A protein surface built from helices poses a mixed chemical problem. Nonpolar side chains lie among charged ones, and a partner must displace water from the first kind without leaving the second buried and unpaired. The site considered here was such a surface, on the S23 ribosomal protein of an unclassified Anaeromyxobacter, and the partner was a minibinder of 63 residues.

Target sequence: MPNTVLVQLKPGSVSSSPTLTPSPSPSPSPFPFQTLDVYRCARELAVRVHRAQLSDAELRDQATRAAKSAFLNLSEGLPDDRVAMRRKYFLASDGSLHEVVAAVDLAAAIGAVQETDAAEILALADRLRAMLRGLLRRAPTR

Starting binder sequence: DREDAKRYASKFLNFLERFLKRRVPEAYRQFKREVDAGEVDRYDFDALYRRFREIAYEELARQ

Modelled complex:
């Protein structure tokens, strides 16, 4: 995956390049929505949930699927120019985001996730929720 | 729009009921009674989560 981005980033597959001058395979040009903070936050959330390896299998399965769903629904809505469809995707993403929050918070409460991992995930979720609500306010109902 | 939001809140409520009842069964039963009685708005994600979390932590503290 390219870290496309921008603020801090690096690489694809690195075979012979030194880290000081990343000379990667050509960076793919991301679709415009992939440079958005909301997209990157949702992607990072899904990655962090996966890497946290919640030790309770049911909470782990739920958190992982919900984070993927939140990311994919957001990614479907961002480029869609139909107002009603954008809103449906963003609402679905928000619902999945709440499921992530519940699963991770409960995992922390029962000792099934490292506290620092839970805190990082919940902070990303709070950022994502704020941005999703901003998107929902800007997409008026028909 | 409003119907979509209600559907997603209902999905969240179902998640709480299905996945968590074995972990905190008394909190689960109390929460269900409160939602069924209308004491917690079943269409408000934040209210559902906040109330459930409050009583789940009380039960965990007793275990």
């Amino acid at each position: 995956m390219p870290n496309t981005v921008l603020v801090q980033l690096k690489p694809g597959s690195v075979s012979s390049s030194p880290t000081l001058t990343p000379s990667p395979s050509p960076s793919p040009s991301p679709f415009p929505f992939q440079t958005l903070d909301v997209y990157r936050c949702a992607r990072e959330l899904a990655v962090r949930v996966h890497r946290a390896q919640l030790s309770d299998a049911e909470l782990r399965d739920q958190a992982t699927r919900a984070a993927k769903s939140a990311f994919l629904n957001l990614s479907e809505g961002l480029p869609d120019d139909r107002v009603a469809m954008r809103r449906k995707y963003f609402l679905a993403s928000d619902g999945s985001l709440h499921e992530v929050v519940a699963a991770v918070d409960l995992a922390a409460a029962i000792g099934a996730v490292q506290e620092t991992d839970a805190a990082e995930i919940l902070a990303l979720a709070d950022r994502l929720r704020a941005m999703l609500r901003g998107l929902l306010r800007r997409a008026p109902t028909r | 729009d409003r119907e979509d939001a209600k559907r997603y809140a209902s999905k969240f409520l179902n998640f709480l009921e299905r996945f968590l009842k074995r972990r905190v069964p008394e909190a689960y039963r109390q929460f269900k009674r409160e939602v069924d009685a209308g004491e917690v708005d079943r269409y408000d994600f934040d209210a559902l989560y906040r109330r459930f979390r409050e009583i789940a932590y009380e039960e965990l503290a007793r275990q």

All structures and binding outcomes described here were computed, and none came from an experiment. Each design made one substitution in the working design, meaning the best binder sequence up to that point.

## Design 1: Phe45Met

In terms of predicted binding, Phe45Met was an improvement over the starting sequence, and it was carried forward. The starting binder could not be placed on the target with confidence, so the old phenylalanine had no reliable contacts to compare. The methionine, in the binder's third helix, lay against target Gly95 and His98. Glycine leaves a shallow spot on a helix surface, and a flexible nonpolar chain may have fitted there more easily than a rigid ring.

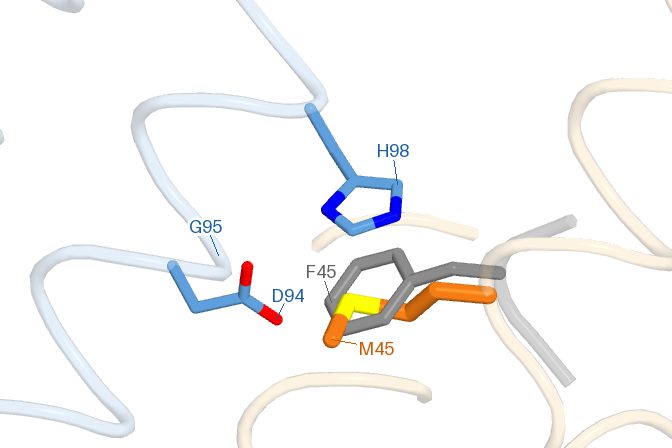
Phe45Met is shown with the old side chain in gray, the new one in orange, and target Asp94, Gly95 and His98 in blue. Each close-up shows one of several predicted models, with close polar atoms joined by dashes; the text follows the consensus of the predictions, so the two can differ.

## Design 2: Arg23Tyr

With Arg23Tyr, the binder's predicted hold on the target tightened greatly, and this became the working design. The arginine, in the first helix, had formed salt bridges with target Asp56 and Glu58. Tyrosine hydrogen-bonded to Asp56 and packed against it and against target Leu59, Leu106 and Ile110. Elsewhere, binder Phe52 met target Ala102 and binder Leu60 met target Ala109, while binder Asp46 lost a salt bridge to target Arg133. Tyrosine probably suited this border between polar and nonpolar surface because its ring could cover hydrocarbon while its hydroxyl served the acid.

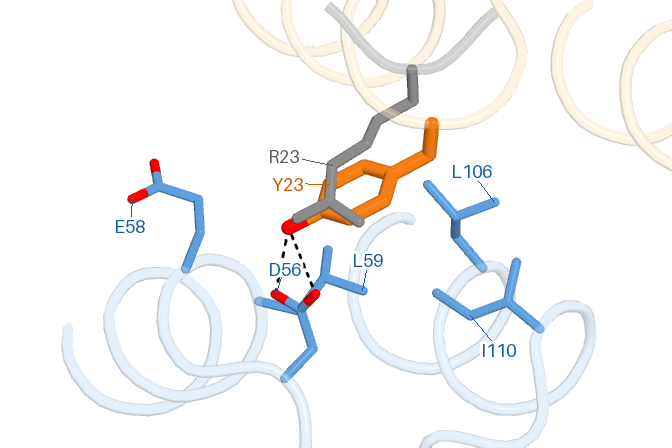
Arg23Tyr is shown with target Asp56, Glu58, Leu59, Leu106 and Ile110.

## Design 3: Phe12Tyr

Carrying Phe12Tyr, the binder was predicted to bind much as before, and phenylalanine stayed. Both rings reached from the first helix to target His98, Glu99 and Ala102. The added hydroxyl found no hydrogen-bond partner on the target, which suggested that the ring common to both residues was doing the work.

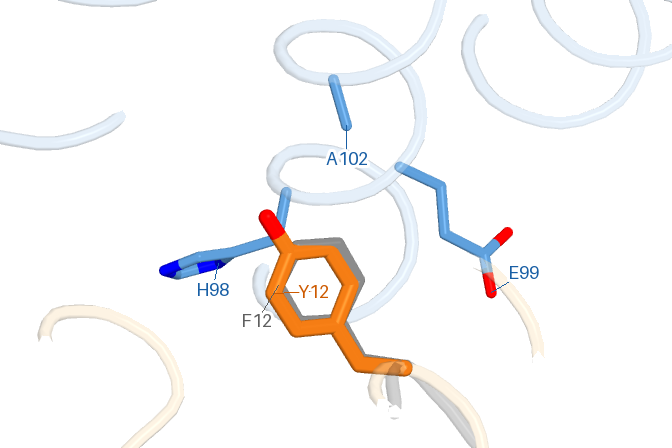
Phe12Tyr is shown beside target His98, Glu99 and Ala102.

## Design 4: Arg53Glu

For modelled binding, Arg53Glu was a step backward from the working design, and it was dropped. Arginine in the third helix had rested against target Asp105 and formed a salt bridge with it. Glutamate still touched that residue but brought one negative charge close to another. Exchanging attraction for repulsion was the likely cost.

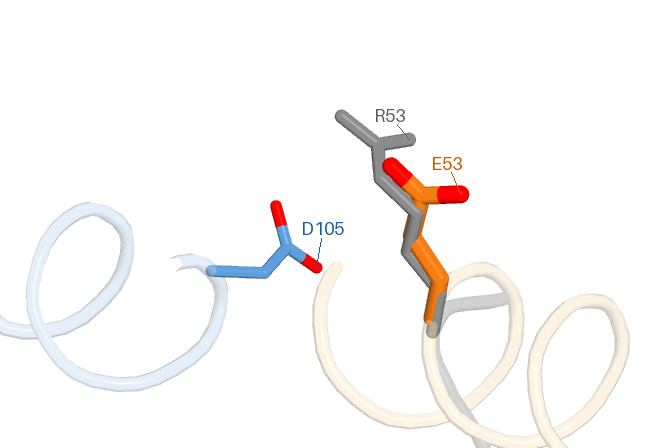
Arg53Glu is shown with target Asp105.

## Design 5: Arg18Lys

With Arg18Lys, the computed hold on the target was essentially unchanged, so arginine remained. From the first helix it had only grazed target Glu58 and Gln62, whereas lysine made a salt bridge with Glu58. An ion pair near solvent often returns little more than it costs to strip water from the charges, which may explain why the new contact brought no advantage.

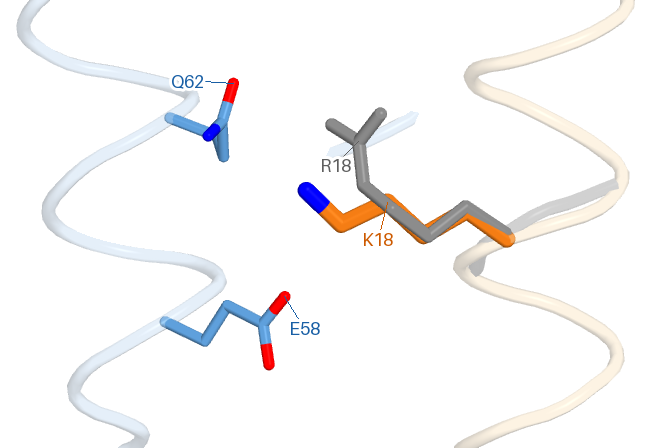
Arg18Lys is shown near target Glu58 and Gln62.

## Design 6: Val24Tyr

After Val24Tyr, the binder was predicted to bind far less readily, and valine was kept. This loop residue had brushed target Leu106, and tyrosine made only glancing contact with Leu106, Ala109 and Ile110. Other contacts shifted. Binder Phe15 gained target Ala103, binder Phe52 lost target Ala102, and binder Arg22 traded packing on target Glu58 for a salt bridge to Asp56. The bridge from binder Asp46 to target Arg133 also returned. The bulky ring may have altered how the whole binder sat, although its own contacts did not explain so large a loss.

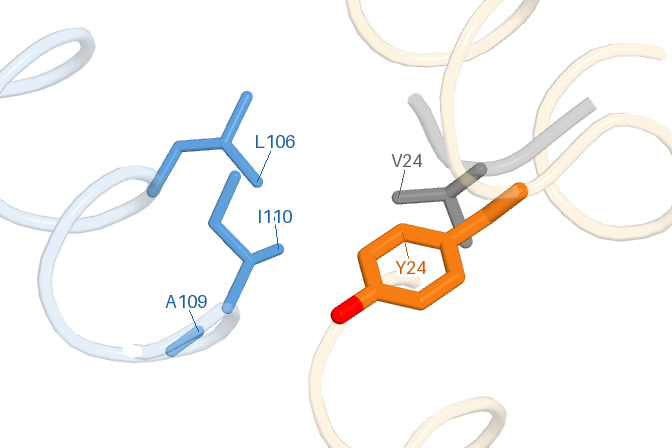
Val24Tyr is shown with target Leu106, Ala109 and Ile110.

## Design 7: Lys11Arg

In terms of predicted binding, Lys11Arg was neither a gain nor a loss, and it was not adopted. Lysine in the first helix had formed a salt bridge with target Glu99, while arginine made no lasting contact with the target. That particular ion pair apparently contributed little.

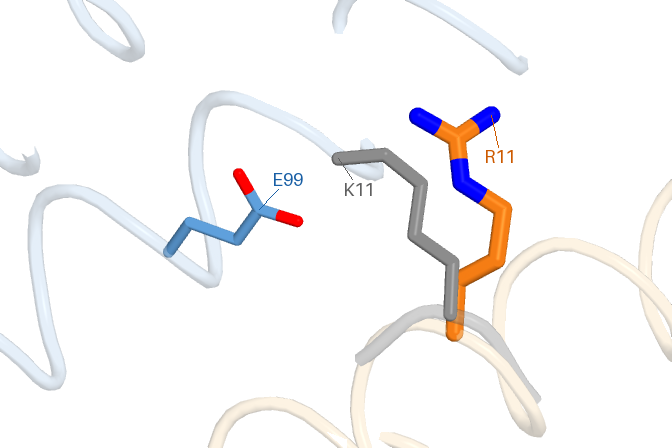
Lys11Arg is shown with target Glu99.

## Design 8: Met45His

With Met45His, the modelled hold loosened sharply, and methionine stayed. It had covered target Gly95 and His98, whereas histidine touched only His98. A polar, inflexible ring was probably a poor replacement for a pliable nonpolar chain so close to the target helix. Binder Asp46 again paired with target Arg133, as it had with Val24Tyr, so this salt bridge may have marked a less favorable seating of the binder.

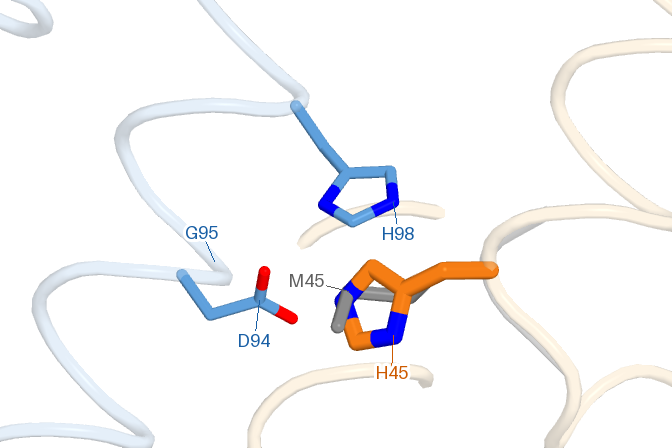
Met45His is shown beside target Asp94, Gly95 and His98.

## Design 9: Met45Tyr

Carrying Met45Tyr, the binder was expected to bind less readily, and the substitution was set aside. Tyrosine lay on target Gly95 and His98 as methionine had. However, binder Lys11 lost its salt bridge to target Glu99, and binder Asp46 lost its hydrogen bond to target His98. Phenylalanine, histidine and tyrosine had now all fared worse than methionine, suggesting that a ring was hard to accommodate here even when it reached the same partners.

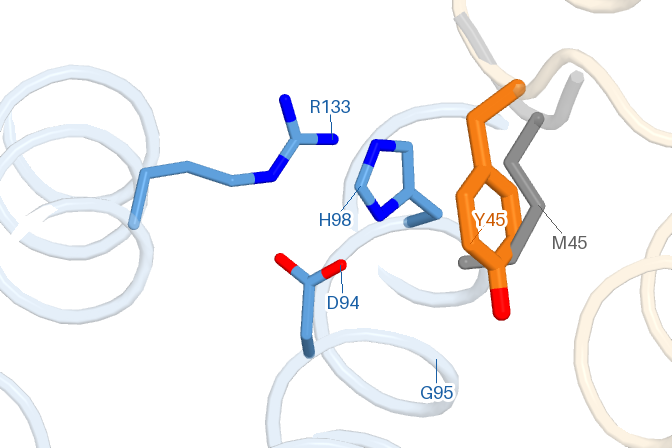
Met45Tyr is shown with target Asp94, Gly95, His98 and Arg133.

## Design 10: Tyr8Val

For computed binding, Tyr8Val was an improvement over the working design, and it was carried forward. Tyrosine in the first helix had packed against target Leu91 and Ala92. Valine kept only Leu91, but binder Ala5 now reached that leucine too, and binder Met45 extended its packing to target Asp94. The smaller side chain seems to have let neighboring parts of the binder settle closer to the target.

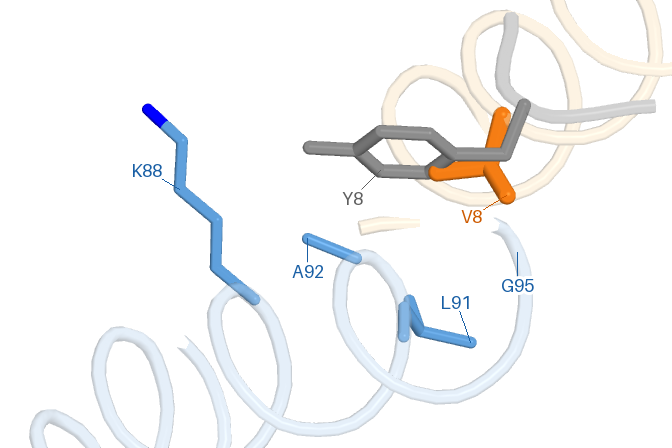
Tyr8Val is shown with target Lys88, Leu91, Ala92 and Gly95.

## Design 11: Met45Leu

With Met45Leu, the predicted hold stayed about the same, and methionine was retained. Leucine preserved the packing against target Asp94 and His98 but gave up Gly95. Touching the glycine was therefore apparently dispensable. The better reading of this position was that it favored a nonpolar, aliphatic chain over any of the rings tried.

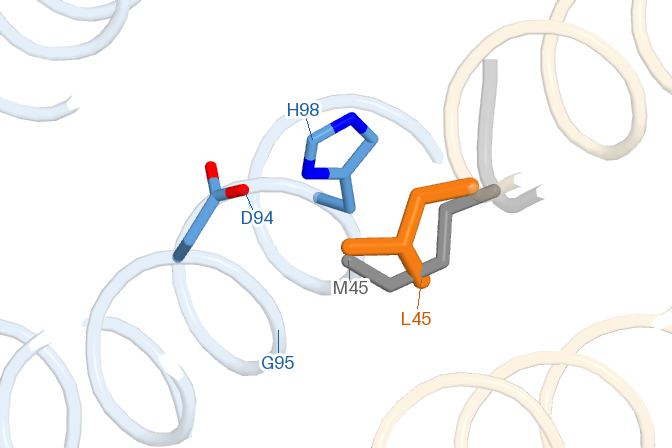
Met45Leu is shown near target Asp94, Gly95 and His98.

## Design 12: Asp1His

After Asp1His, the binder was modelled as binding much as before, and aspartate stayed. At the binder's amino terminus, it had lain against target Arg87 and formed a salt bridge with it. Histidine merely skimmed Arg87 and Leu91. Chain ends tend to be mobile and well hydrated, which may be why the ion pair was not missed.

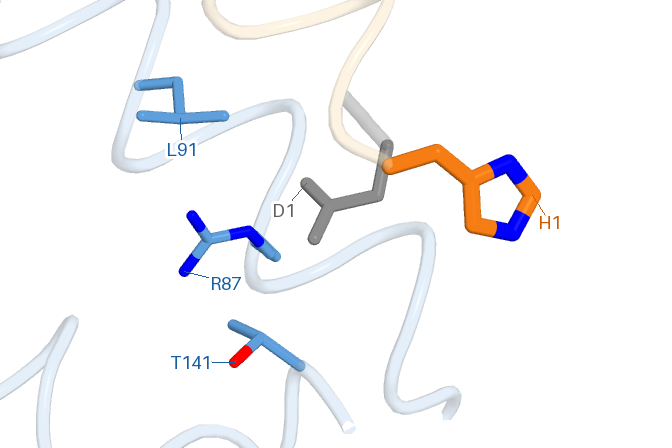
Asp1His is shown with target Arg87, Leu91 and Thr141.

## Design 13: Asp1Asn

In predicted binding, Asp1Asn neither gained nor lost ground, and the working design stood. Asparagine also replaced the salt bridge with faint contact to target Arg87 and Leu91. Because it has nearly the shape of aspartate without the charge, it gave cleaner evidence that the terminal acid mattered little.

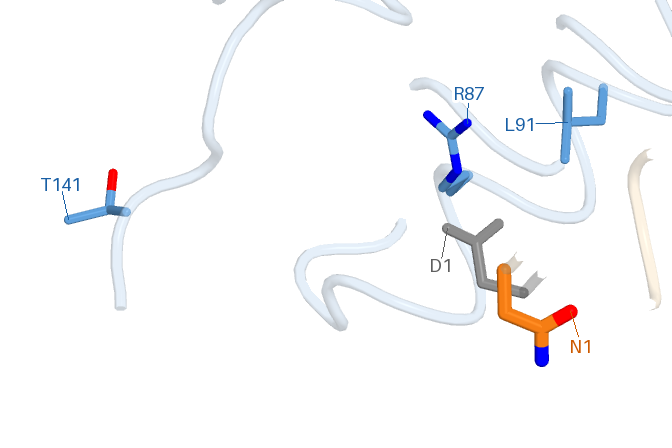
Asp1Asn is shown beside target Arg87, Leu91 and Thr141.

## Design 14: Phe19Leu

With Phe19Leu, the computed hold on the target tightened, and this became the working design. Phenylalanine in the first helix had spread across target Leu59, Gln62, Ala103 and Leu106. Leucine sat on Ala102 and Leu106, the same nonpolar patch used by binder Phe52. The gain came despite a narrower set of partners, so the compact aliphatic group probably fitted the space between the helices better than the ring.

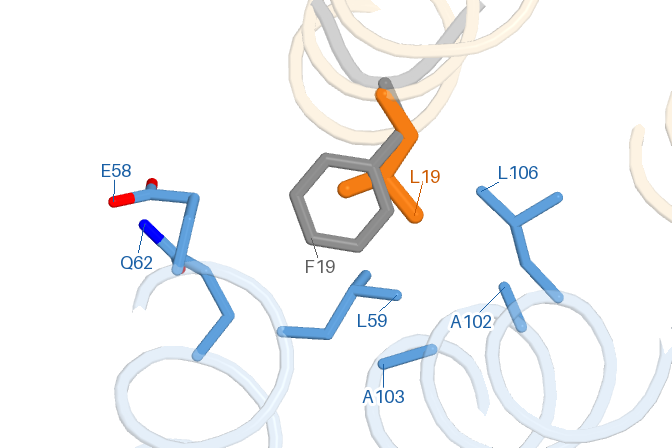
Phe19Leu is shown with target Glu58, Leu59, Gln62, Ala102, Ala103 and Leu106.

## Design 15: Tyr49Phe

Carrying Tyr49Phe, the binder was predicted to bind about as readily as before, and tyrosine remained. From the third helix it had packed against target Val101 and Ala102 and hydrogen-bonded to Asp105. Phenylalanine touched the same residues without that bond, while binder Tyr57 gained a hydrogen bond to the backbone of target Asp105. Either the hydroxyl was worth little or the new bond offset its loss.

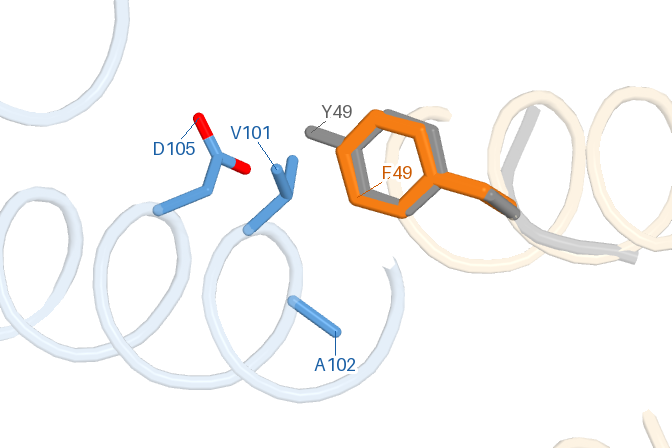
Tyr49Phe is shown with target Val101, Ala102 and Asp105.

## Design 16: Tyr49Ser

For modelled binding, Tyr49Ser was neither an advance nor a setback, and it was not kept. Serine gave up the tyrosine's packing and hydrogen bond and scarcely reached target His98. Binder Tyr57 moved its hydrogen bond from the side chain of target Asp105 to the backbone, and binder Leu60 gained packing on target Ala109. These adjustments may have compensated, but the contacts did not fully explain why a whole ring could be spared.

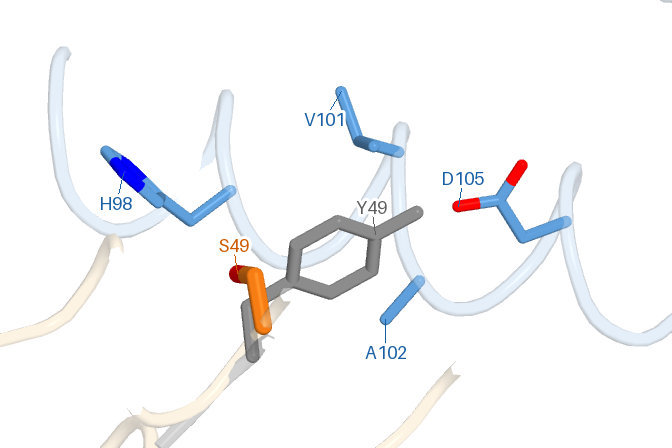
Tyr49Ser is shown near target His98, Val101, Ala102 and Asp105.

## Design 17: Asp46Gln

With Asp46Gln, the expected hold was little changed, so aspartate stayed. In the third helix, it had hydrogen-bonded to target His98 and formed a salt bridge with Arg129. Glutamine hydrogen-bonded to both and also leaned against Arg129. A neutral amide could apparently serve these polar partners about as well as an acid.

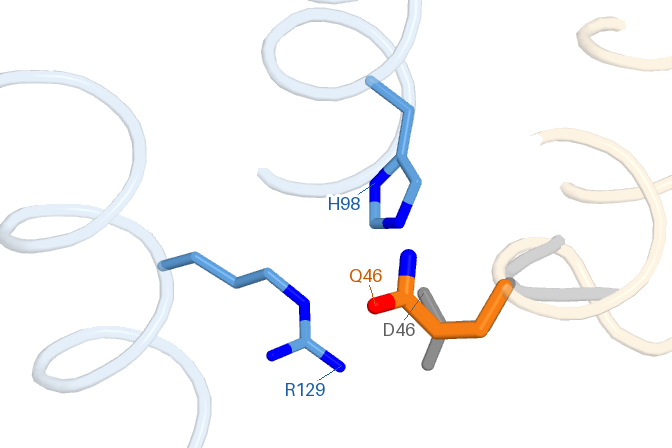
Asp46Gln is shown with target His98 and Arg129.

## Design 18: Lys11His

After Lys11His, the binder was predicted to bind as before, and lysine was retained. Lysine had paired with target Glu99 but also lay near the positive charge of target Arg65. Histidine hydrogen-bonded to Glu99 without that repulsion. The effects may have cancelled, although the similar outcome with arginine suggested that this position simply had little influence.

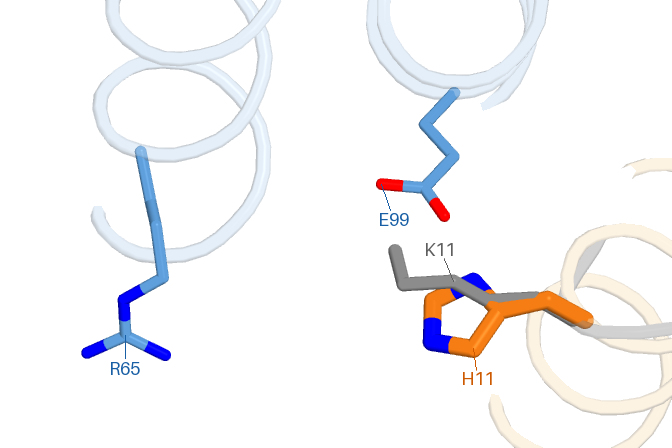
Lys11His is shown with target Arg65 and Glu99.

## What the target asked of a binder

The best sequence overall was design 14, which combined Tyr8Val, Phe19Leu, Arg23Tyr and Phe45Met. It was predicted to bind far better than the start, and its interface was modelled with confidence.

Final binder sequence: DREDAKRVASKFLNFLERLLKRYVPEAYRQFKREVDAGEVDRYDMDALYRRFREIAYEELARQ

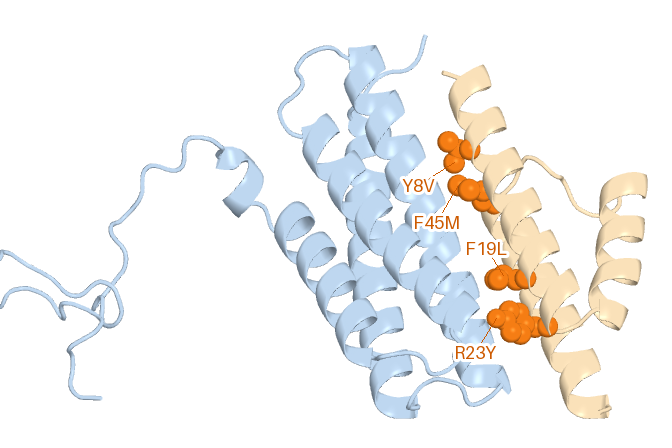
The whole final complex is shown with the target in pale blue, the binder in pale orange, and the side chains that differ from the start as orange spheres.

The predictions favored a binder whose first and third helices fitted closely along the target helix running from Leu91 to Ile110. At one end they favored tyrosine at binder position 23, covering target Leu59, Leu106 and Ile110 while bonding to Asp56. Along the helix they preferred aliphatic side chains to rings at three binder positions: valine at 8, leucine at 19, and methionine or leucine at 45. Binder position 12 accepted either phenylalanine or tyrosine. Binder Phe15, Phe52, Tyr57 and Leu60 added further packing, though they were never varied.

Among the charges, the predictions favored arginine over glutamate at binder position 53, opposite target Asp105. Binder positions 1, 11, 18 and 46 tolerated the polar alternatives tried, whether salt bridges were made or lost, and position 49 accepted even serine. The choices to avoid were an acid at binder position 53, a bulky ring in place of Val24, and rings at 8, 19 and especially 45, where aliphatic chains gave better predicted binding.